# Substitutions in an antibody Fv directed at an FKBP domain

The target is the FKBP-type prolyl isomerase domain of FK506-binding protein 2 from Emericella nidulans: GDTVKMHYRGTLAEDGSQFDASYDRGTPFKFKLGAGRVIKGWDEGLLDMCVGEKRTLTIPPEYGYGDRGIGPIPGGATLIFQTELLEIE

The starting Fv is: VH: QVHLQQSGAELLRPGTSVKMSCKASGYSIGILGAGWTKQRPGHGLEWIGDIYSGIGRINYNEKFKGKATLTADKSSSTAYMQFSSLTSEDSAIYYCARGVFENLKYIYGAYWGQGTSVTVSS VL: DIILTQDELSNPVTSGESVSISCRSSKSFDDDGGNTRLNWFLQRPGQSPQLLIYLVSKRFSGVSDRFSGSGSGTDFTLEISRVKAEDVGVYYCQQTTDQEITFGGGTKLEIK

Here is the predicted structure of the unmutated complex.
């Protein structure tokens, strides 16, 4: 339920290609954890994270963007997120 | 702020090819999706295809397979579309649009170019 | 394939009134997370399309709160309150599900 501030880098597990990164924008991503504001893999995978912690998430499609995919994410894709917790508000 | 600058108007003969460009300027916005959309006078919008240069993925509307060729130059932040075997039905305004992933959400058409007018004379 | 159908407005709209623009899909297209990737665009005369609404109801940055979107399943609506001269143009709905992108036929808004 906490509001967190994160940096992250998302890649496709299949070939390692990057589809998103907060680092490229220079602005951390702020959201309420566990509130359905992000994909399931984030809401579940980032629980109990400490400030300063870096965590790598491997997210199967059912916890990501599913069988249909979205934009550059093909259907059935497994996602790798490198995350870094900056703040808990 | 992202600006999408498209190449200038083209007047072409039937049976020839045209290659048009779409250059993004401003700032880096992660993995860029570049899509192309056709608008004939008095008609709506028709998606041609898109290219995701960061992952080497290209999607075409089946209607335009073999007609359109999408490429991109990541170093210059420029997307290209080539149309072959031009006919009068290819006379239209062609828009590029960029989709972005932002905060785990994909937003297609967040940015549009000014359009490239193509006229195929008979 | 998903087909998006938009009705024509029967009459020009009086400035200051509200208007509803409909978009119907041939089938539902929610993703596995329950999101419906339906967007709304305005194309003013002589201009490029501009994004108004994404994910059915979310306003894009810088878009007036006079625009709101709603709907579910196969039926979607764009509401424009206090219509102004600057709202004149063609409104398109769009979907991006299944790696395909389709647009509705457009709904022209005119002010009398």
């Amino acid at each position: 339920g906490d509001t967190v501030k994160m940096h992250y880098r998302g890649t496709l597990a299949e070939d390692g290609s990057q589809f998103d990164a907060s680092y490229d924008r220079g602005t951390p991503f702020k959201f309420k954890l566990g509130a359905g504001r992000v994909i399931k893999g984030w809401d579940e995978g980032l629980l109990d994270m400490c400030v300063g912690e870096k965590r790598t998430l491997t997210i199967p499609p059912e916890y990501g963007y599913g069988d249909r995919g979205i934009g550059p994410i093909p259907g059935g894709a497994t996602l790798i997120f490198q995350t870094e917790l900056l703040e808990i508000e | 702020q992202v600006h999408l600058q498209q190449s200038g108007a083209e007047l072409l003969r039937p049976g020839t090819s045209v290659k048009m460009s779409c250059k993004a300027s401003g700032y880096s916005i992660g993995i860029l999706g570049a899509g192309w959309t056709k608008q004939r006078p008095g008609h709506g919008l028709e998606w041609i295809g898109d290219i995701y240069s960061g992952i080497g993925r290209i999607n075409y509307n089946e209607k335009f397979k073999g007609k359109a060729t999408l490429t991109a130059d990541k170093s210059s932040s420029t997307a290209y579309m080539q149309f072959s075997s031009l006919t009068s039905e290819d006379s239209a305004i062609y828009y590029c649009a960029r989709g972005v992933f932002e905060n785990l959400k994909y937003i297609y058409g967040a940015y549009w170019g000014q359009g490239t007018s193509v006229t195929v004379s008979s | 394939d998903i087909i998006l159908t938009q009705d024509e407005l029967s009459n020009p709209v009086t400035s200051g009134e509200s208007v509803s623009i409909s978009c119907r899909s041939s089938k539902s297209f929610d993703d596995d997370g329950g999101n419906t990737r339906l967007n709304w665009f305005l194309q003013r005369p002589g201009q490029s399309p501009q994004l108004l609404i994404y994910l059915v109801s979310k306003r894009f940055s810088g878009v007036s709160d006079r625009f709101s979107g709603s709907g579910s399943g196969t039926d979607f609506t764009l509401e424009i309150s206090r219509v102004k001269a600057e709202d004149v143009g063609v409104y398109y709905c769009q979907q991006t599900t299944d790696q395909e992108i389709t647009f509705g036929g457009g709904t022209k808004l005119e002010i009398k």

Numbering is sequential along each chain. Binder residues carry the label VH or VL; unlabeled residues are the target's. All structures and outcomes here are computed, and none is measured.

The site includes a hydrophobic pocket formed by Tyr8, Val38, Ile39, Trp42 and Phe81, with Phe29 and Arg37 nearby. CDR-H3 reaches into it and also meets Phe19, Asp20 and the loop from Gly64 to Gly75. The starting Fv is the first working design.

## VH Y106G

VH Tyr106, in CDR-H3, lies against Ile70, Gly71 and Pro72. When glycine replaces it, predicted binding is greatly weakened. No reliable complex emerges, probably because glycine removes the ring covering this loop and makes CDR-H3 more flexible.

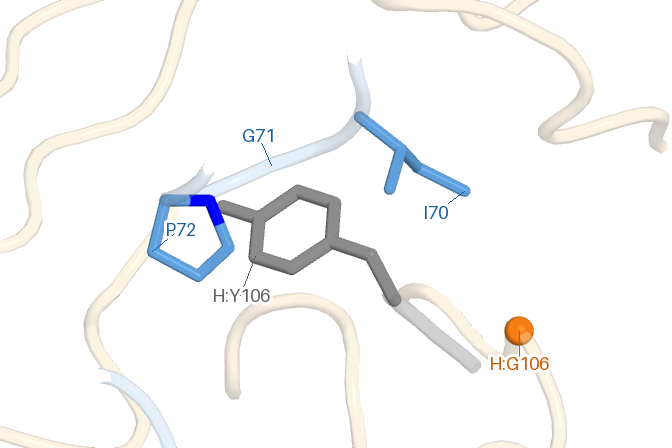
VH Y106G beside Ile70, Gly71 and Pro72, with the old side chain gray, the new orange and target residues blue. Dashes in these pictures mark polar contacts in a single prediction; the discussion ignores those that don't recur across predictions.

## VH L104I and VL Q99H

Consider these substitutions together. VH Leu104 fills the pocket and makes a backbone hydrogen bond to Tyr65, while VL Gln99, in CDR-L3, bonds to the Gly71 backbone. Predicted affinity is neither raised nor lowered.

Isoleucine keeps the pocket contacts and adds a backbone bond to Asp20. Histidine only grazes Arg68, but VH Arg57 takes over the Gly71 bond, which may compensate.

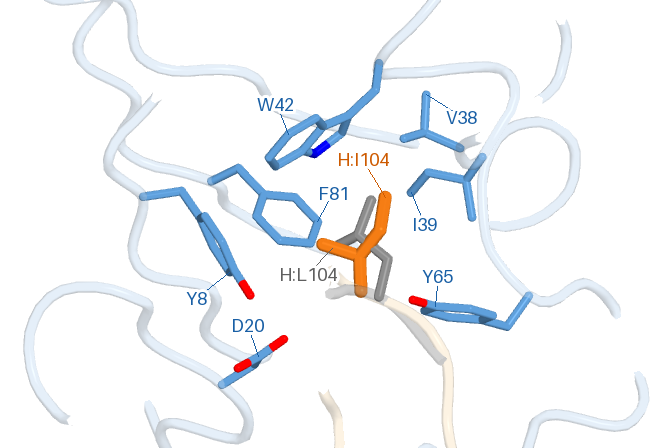
VH L104I among Tyr8, Val38, Ile39, Trp42 and Phe81.

## VH I31K, VH L104V and VL D32H

VH Ile31, in CDR-H1, rests on Gln18 and Phe19, VH Leu104 occupies the pocket, and VL Asp32, in CDR-L1, has no lasting contact. The computed effect of replacing all three is neutral.

Lysine only brushes Gln18, and valine loses Tyr8 but keeps the rest of the pocket. Histidine meets Glu62, and VL Asp98 meets Arg68, so gains may offset losses.

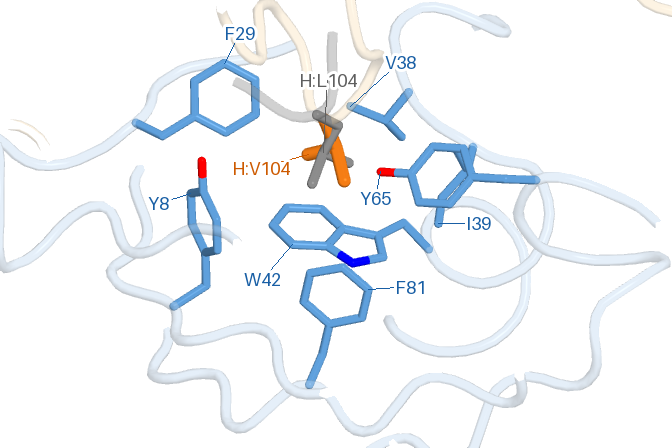
VH L104V with Tyr8, Val38, Ile39 and Trp42.

## VH R57L

Here leucine replaces VH Arg57, a CDR-H2 residue that just reaches Pro74. This appears to leave modeled binding unaffected. Leucine skims Gly71, and VL Asp98 again meets Arg68. The arginine's slight contact seems dispensable.

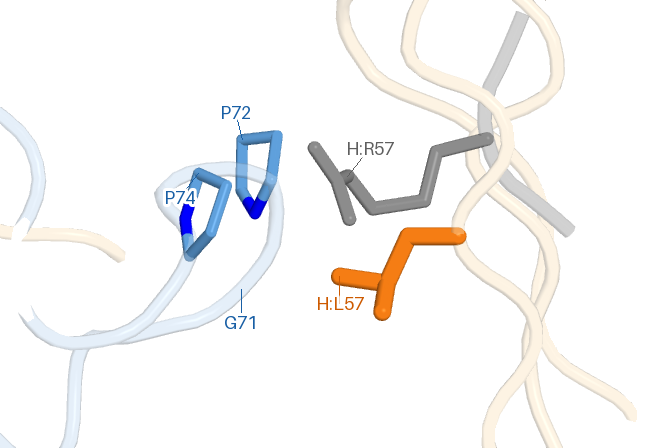
VH R57L near Gly71, Pro72 and Pro74.

## VH I31S

Should the binder carry serine in place of VH Ile31, which covers Gln18 and Phe19, its affinity is expected to hold steady. Serine makes only faint contact with these residues and Pro72, suggesting that hydrophobic bulk matters little here.

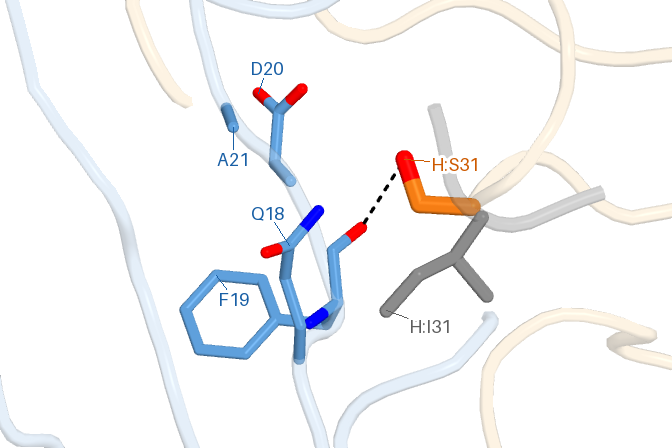
VH I31S beside Gln18 and Phe19.

## VH N103R and VH L104V

VH Asn103 leans on Phe29, next to VH Leu104 in the pocket. When both are substituted, predicted binding is weakened.

Arginine keeps Phe29 but brings positive charge close to Arg37. Valine again loses Tyr8, now touching Phe29. Since valine was tolerated earlier, repulsion is the likelier cause, although it is not isolated.

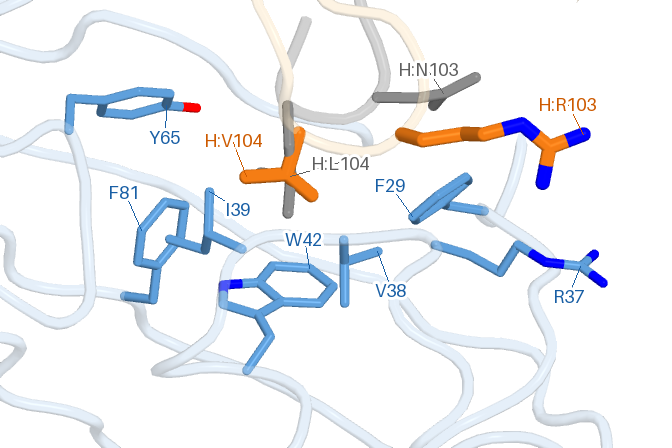
VH N103R and L104V with Phe29, Arg37, Val38 and Trp42.

## VH F101N and VL D32W

Consider VH Phe101, which nestles among Phe19, Asp20, Tyr65, Ile70, Pro72 and Ile73, replaced along with the noncontacting VL Asp32. Predicted affinity is sharply lowered, and the Fv has no dependable placement. Small, polar asparagine probably cannot fill this largely nonpolar niche, though tryptophan may contribute.

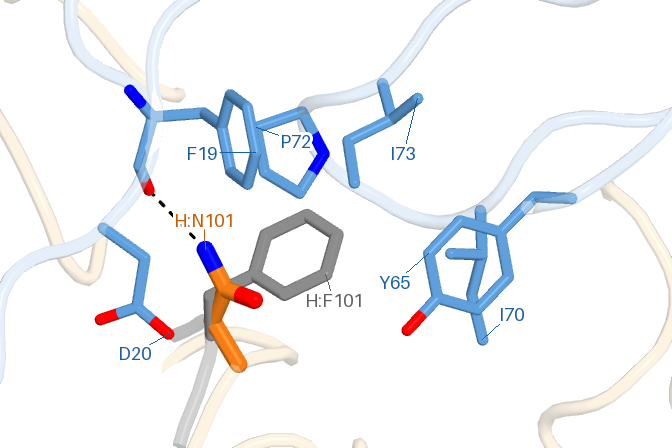
VH F101N with Phe19, Tyr65, Pro72 and Ile73.

## VH I31V and VH F101Y

This design shortens VH Ile31, beside Gln18 and Phe19, and adds a hydroxyl to VH Phe101 in its niche. The computed effect is strongly unfavorable, leaving the binding geometry uncertain. Because VH position 31 accepts serine, suspicion falls on tyrosine, whose hydroxyl may lack room or a partner.

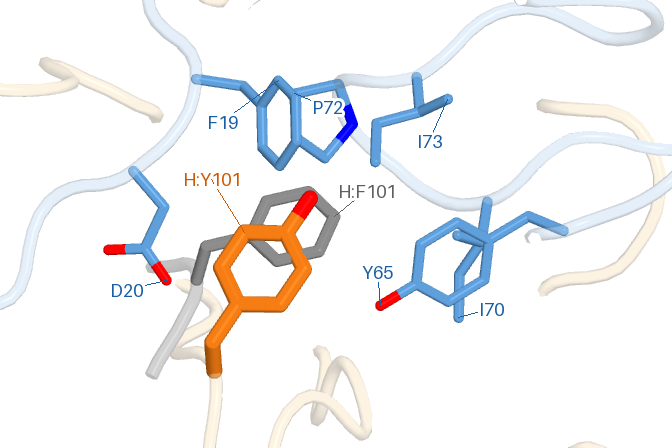
VH F101Y with Phe19, Asp20, Tyr65 and Pro72.

## VH F101S and VH N103W

These substitutions remove the ring lying between Phe19 and Pro72 and enlarge the residue touching Phe29. They appear to impair modeled binding severely, with no credible complex. Serine would leave a cavity and tryptophan might crowd the pocket entrance; their effects cannot be separated.

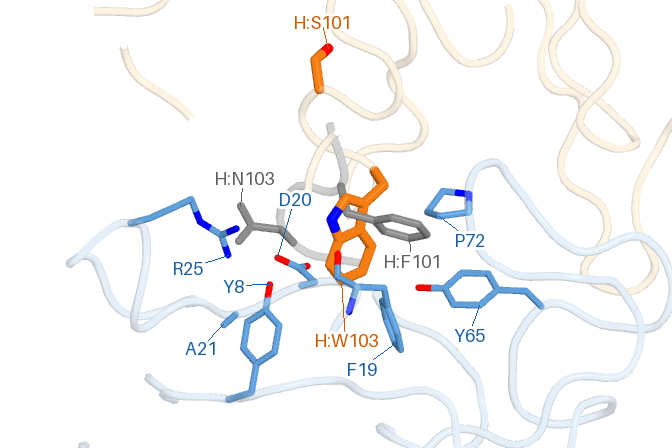
VH F101S and N103W, laid onto the earlier design's pose, near Tyr8, Phe19, Asp20 and Arg25.

## VH G30D, VH L104S and VL F29M

VH Gly30 and VL Phe29 make no persistent target contact, whereas VH Leu104 sits in the pocket. Should the binder carry all three substitutions, its affinity is expected to fall steeply. Its orientation becomes unclear, most plausibly because serine is too small and polar for the pocket.

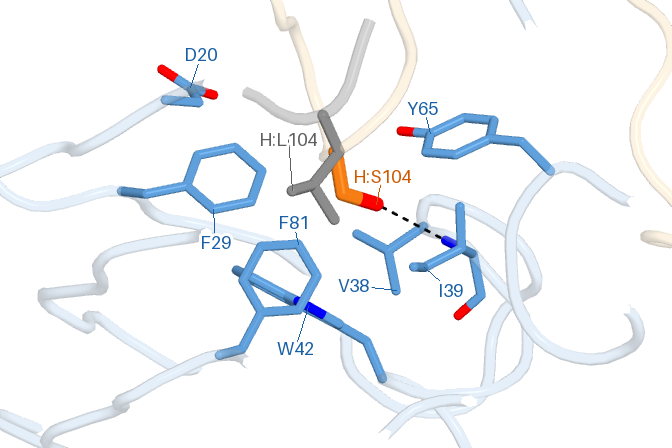
VH L104S with Val38, Ile39, Trp42 and Phe81.

## VH R57K and VH F101L

VH Arg57 grazes Pro74, and VH Phe101 spans the niche from Phe19 to Tyr65. When lysine and leucine replace them, predicted binding is weakened.

Lysine brushes Arg68 and Gly71. Leucine retains Phe19, Pro72 and Ile73 but loses Asp20, Tyr65 and Ile70. VH Leu104 loses Tyr8, while VH Asn103 gains hydrogen bonds to Tyr8 and Asp20. Leucine seems an incomplete replacement for the flat ring.

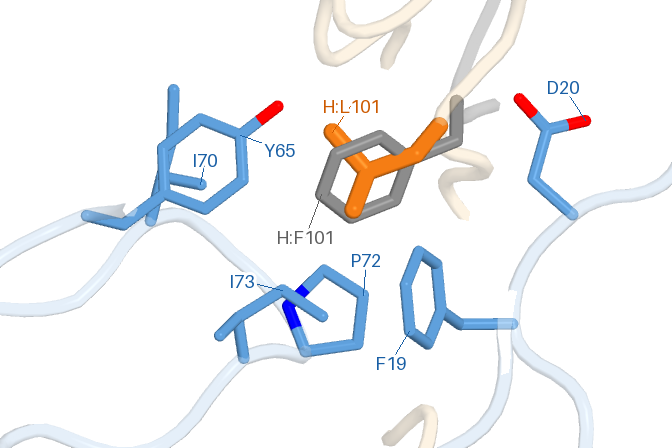
VH F101L with Phe19, Tyr65, Ile70 and Pro72.

## VH F101L, VH L104R and VL T97D

Consider changing the residues in both niche and pocket, together with VL Thr97, which lacks a stable contact. Predicted affinity is greatly lowered, and no trustworthy structure results. Burying arginine's charge among nonpolar residues probably compounds any cost of the leucine.

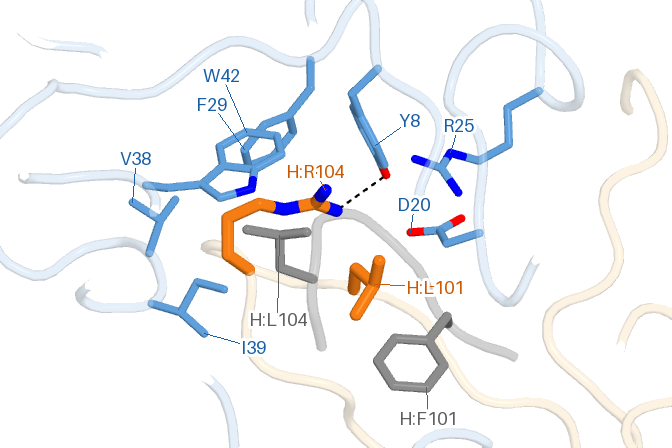
VH F101L and L104R near Tyr8, Asp20, Val38 and Trp42.

## VH S28K and VH N103Q

VH Ser28 lightly touches Asp24, and VH Asn103 rests on Phe29. The computed effect of this pair is neutral. Lysine finds no steady partner, while glutamine keeps Phe29, so a longer uncharged amide seems acceptable.

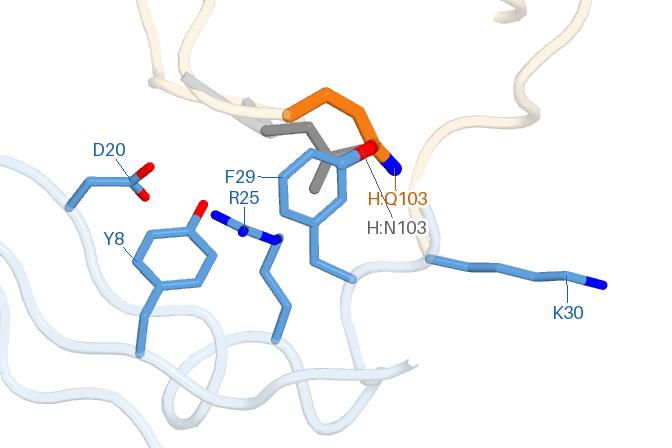
VH N103Q near Tyr8, Asp20, Arg25 and Phe29.

## VH N103D

Here VH Asn103, against Phe29, becomes an acid of similar shape. This appears to enhance modeled binding, and the variant becomes the working design.

Aspartate keeps Phe29. VL Asp98 gains Arg68, but that also happened in neutral designs. Attraction to nearby Arg37 is a likelier explanation, consistent with the setback when arginine occupied this position.

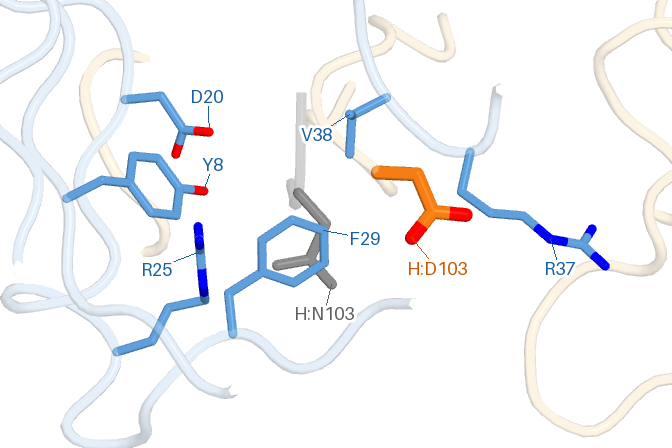
VH N103D with Arg25, Phe29, Arg37 and Val38.

## VH K105Y

VH Lys105 skirts Gly36, Arg37 and Val38. Should the binder carry tyrosine here, its affinity is expected to stay level. The ring reaches Ile70, but VH Leu104 loses Phe81, so the changes may cancel. Lysine stays.

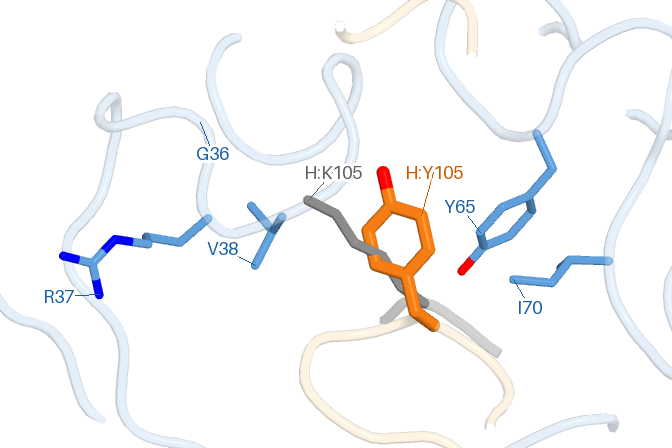
VH K105Y with Gly36, Arg37, Val38 and Ile70.

## VH R57Y, VH F101H and VL D98N

In the working design, VH Arg57 lies on Pro74, VH Phe101 contacts Phe19, Asp20, Pro72 and Ile73, and VL Asp98 forms a salt bridge with Arg68. When all three are replaced, predicted binding is drastically weakened.

The complex cannot be placed with assurance. A polar ring in the niche and loss of the salt bridge could both contribute.

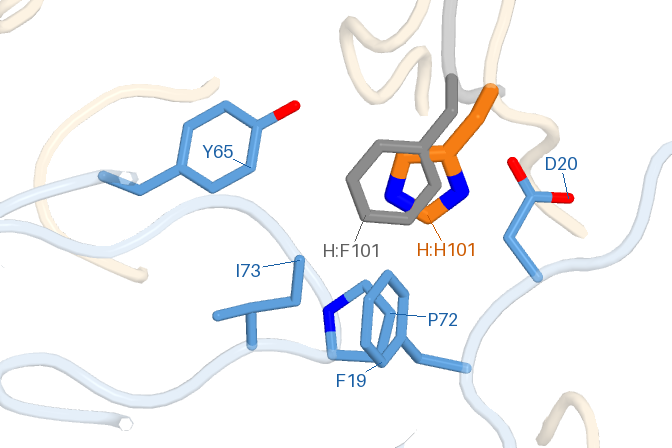
VH F101H with Phe19, Asp20, Pro72 and Ile73.

## VH G30T, VH G54N and VL G33L

Consider adding side chains to three glycines, in CDR-H1, CDR-H2 and CDR-L1, none in regular contact with the target. Predicted affinity is raised, and all three substitutions enter the working design.

Threonine hydrogen-bonds to Asp24, asparagine brushes Ser17 and Gln18, and leucine settles against Gly64 and Tyr65. The broader interface probably helps, though no single substitution can be credited.

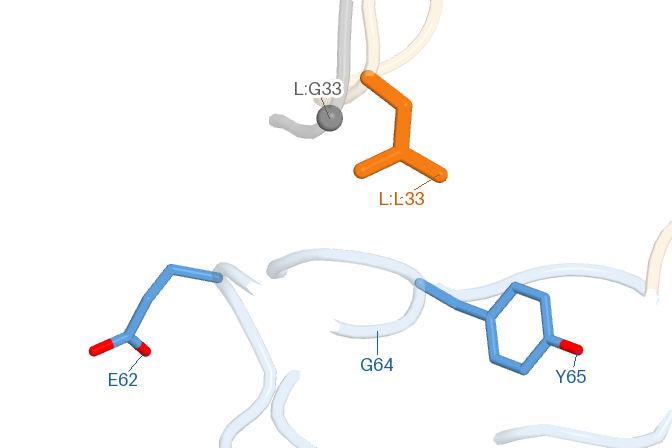
VL G33L beside Glu62, Gly64 and Tyr65.

## VH Y108P and VH G109M

VH Tyr108 and VH Gly109, late in CDR-H3, have no sustained target contact. The computed effect of replacing them is favorable, and both substitutions are kept.

Neither new residue engages the target, though VL Leu33 gains Gly66. The contacts do not readily explain the result; altered support for CDR-H3 is one possibility.

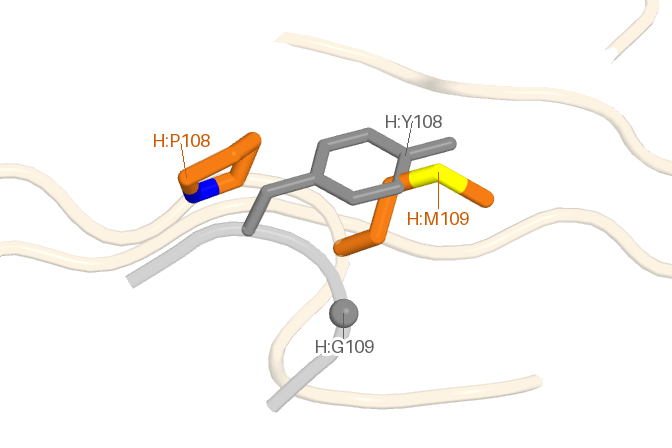
VH Y108P and G109M, with no target residue close enough to be drawn.

## The final design

The best design combines VH G30T, G54N, N103D, Y108P and G109M with VL G33L: VH: QVHLQQSGAELLRPGTSVKMSCKASGYSITILGAGWTKQRPGHGLEWIGDIYSNIGRINYNEKFKGKATLTADKSSSTAYMQFSSLTSEDSAIYYCARGVFEDLKYIPMAYWGQGTSVTVSS VL: DIILTQDELSNPVTSGESVSISCRSSKSFDDDLGNTRLNWFLQRPGQSPQLLIYLVSKRFSGVSDRFSGSGSGTDFTLEISRVKAEDVGVYYCQQTTDQEITFGGGTKLEIK

It is predicted to bind far better than the starting Fv. In its confidently modeled interface, VH Asp103 forms a salt bridge with Arg37, while VH Thr30's bond to Asp24 is no longer evident.

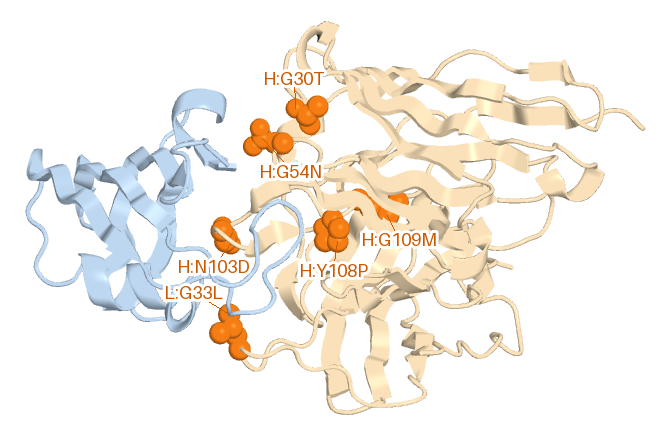
The final complex, with the target pale blue, the binder pale orange and side chains that differ from the start as orange spheres.

## What this target wants from a binder

The predictions favor a hydrophobic CDR-H3 core. VH position 104 suits a branched aliphatic residue: leucine, with isoleucine or valine tolerated. VH Tyr106 should keep its ring over Ile70 to Pro72. VH position 101 appears to need phenylalanine, since every design replacing it fares worse, though always alongside other substitutions.

Around this core, the predictions favor an acid at VH 103, near Arg37, and added contacts at the rim, such as VL Leu33 against Tyr65 and Gly66. VH positions 31, 57 and 105 allow some variation. The changes to avoid are glycine at VH 106 and, probably, polar or charged side chains at VH 101 and 104 and positive charge at VH 103.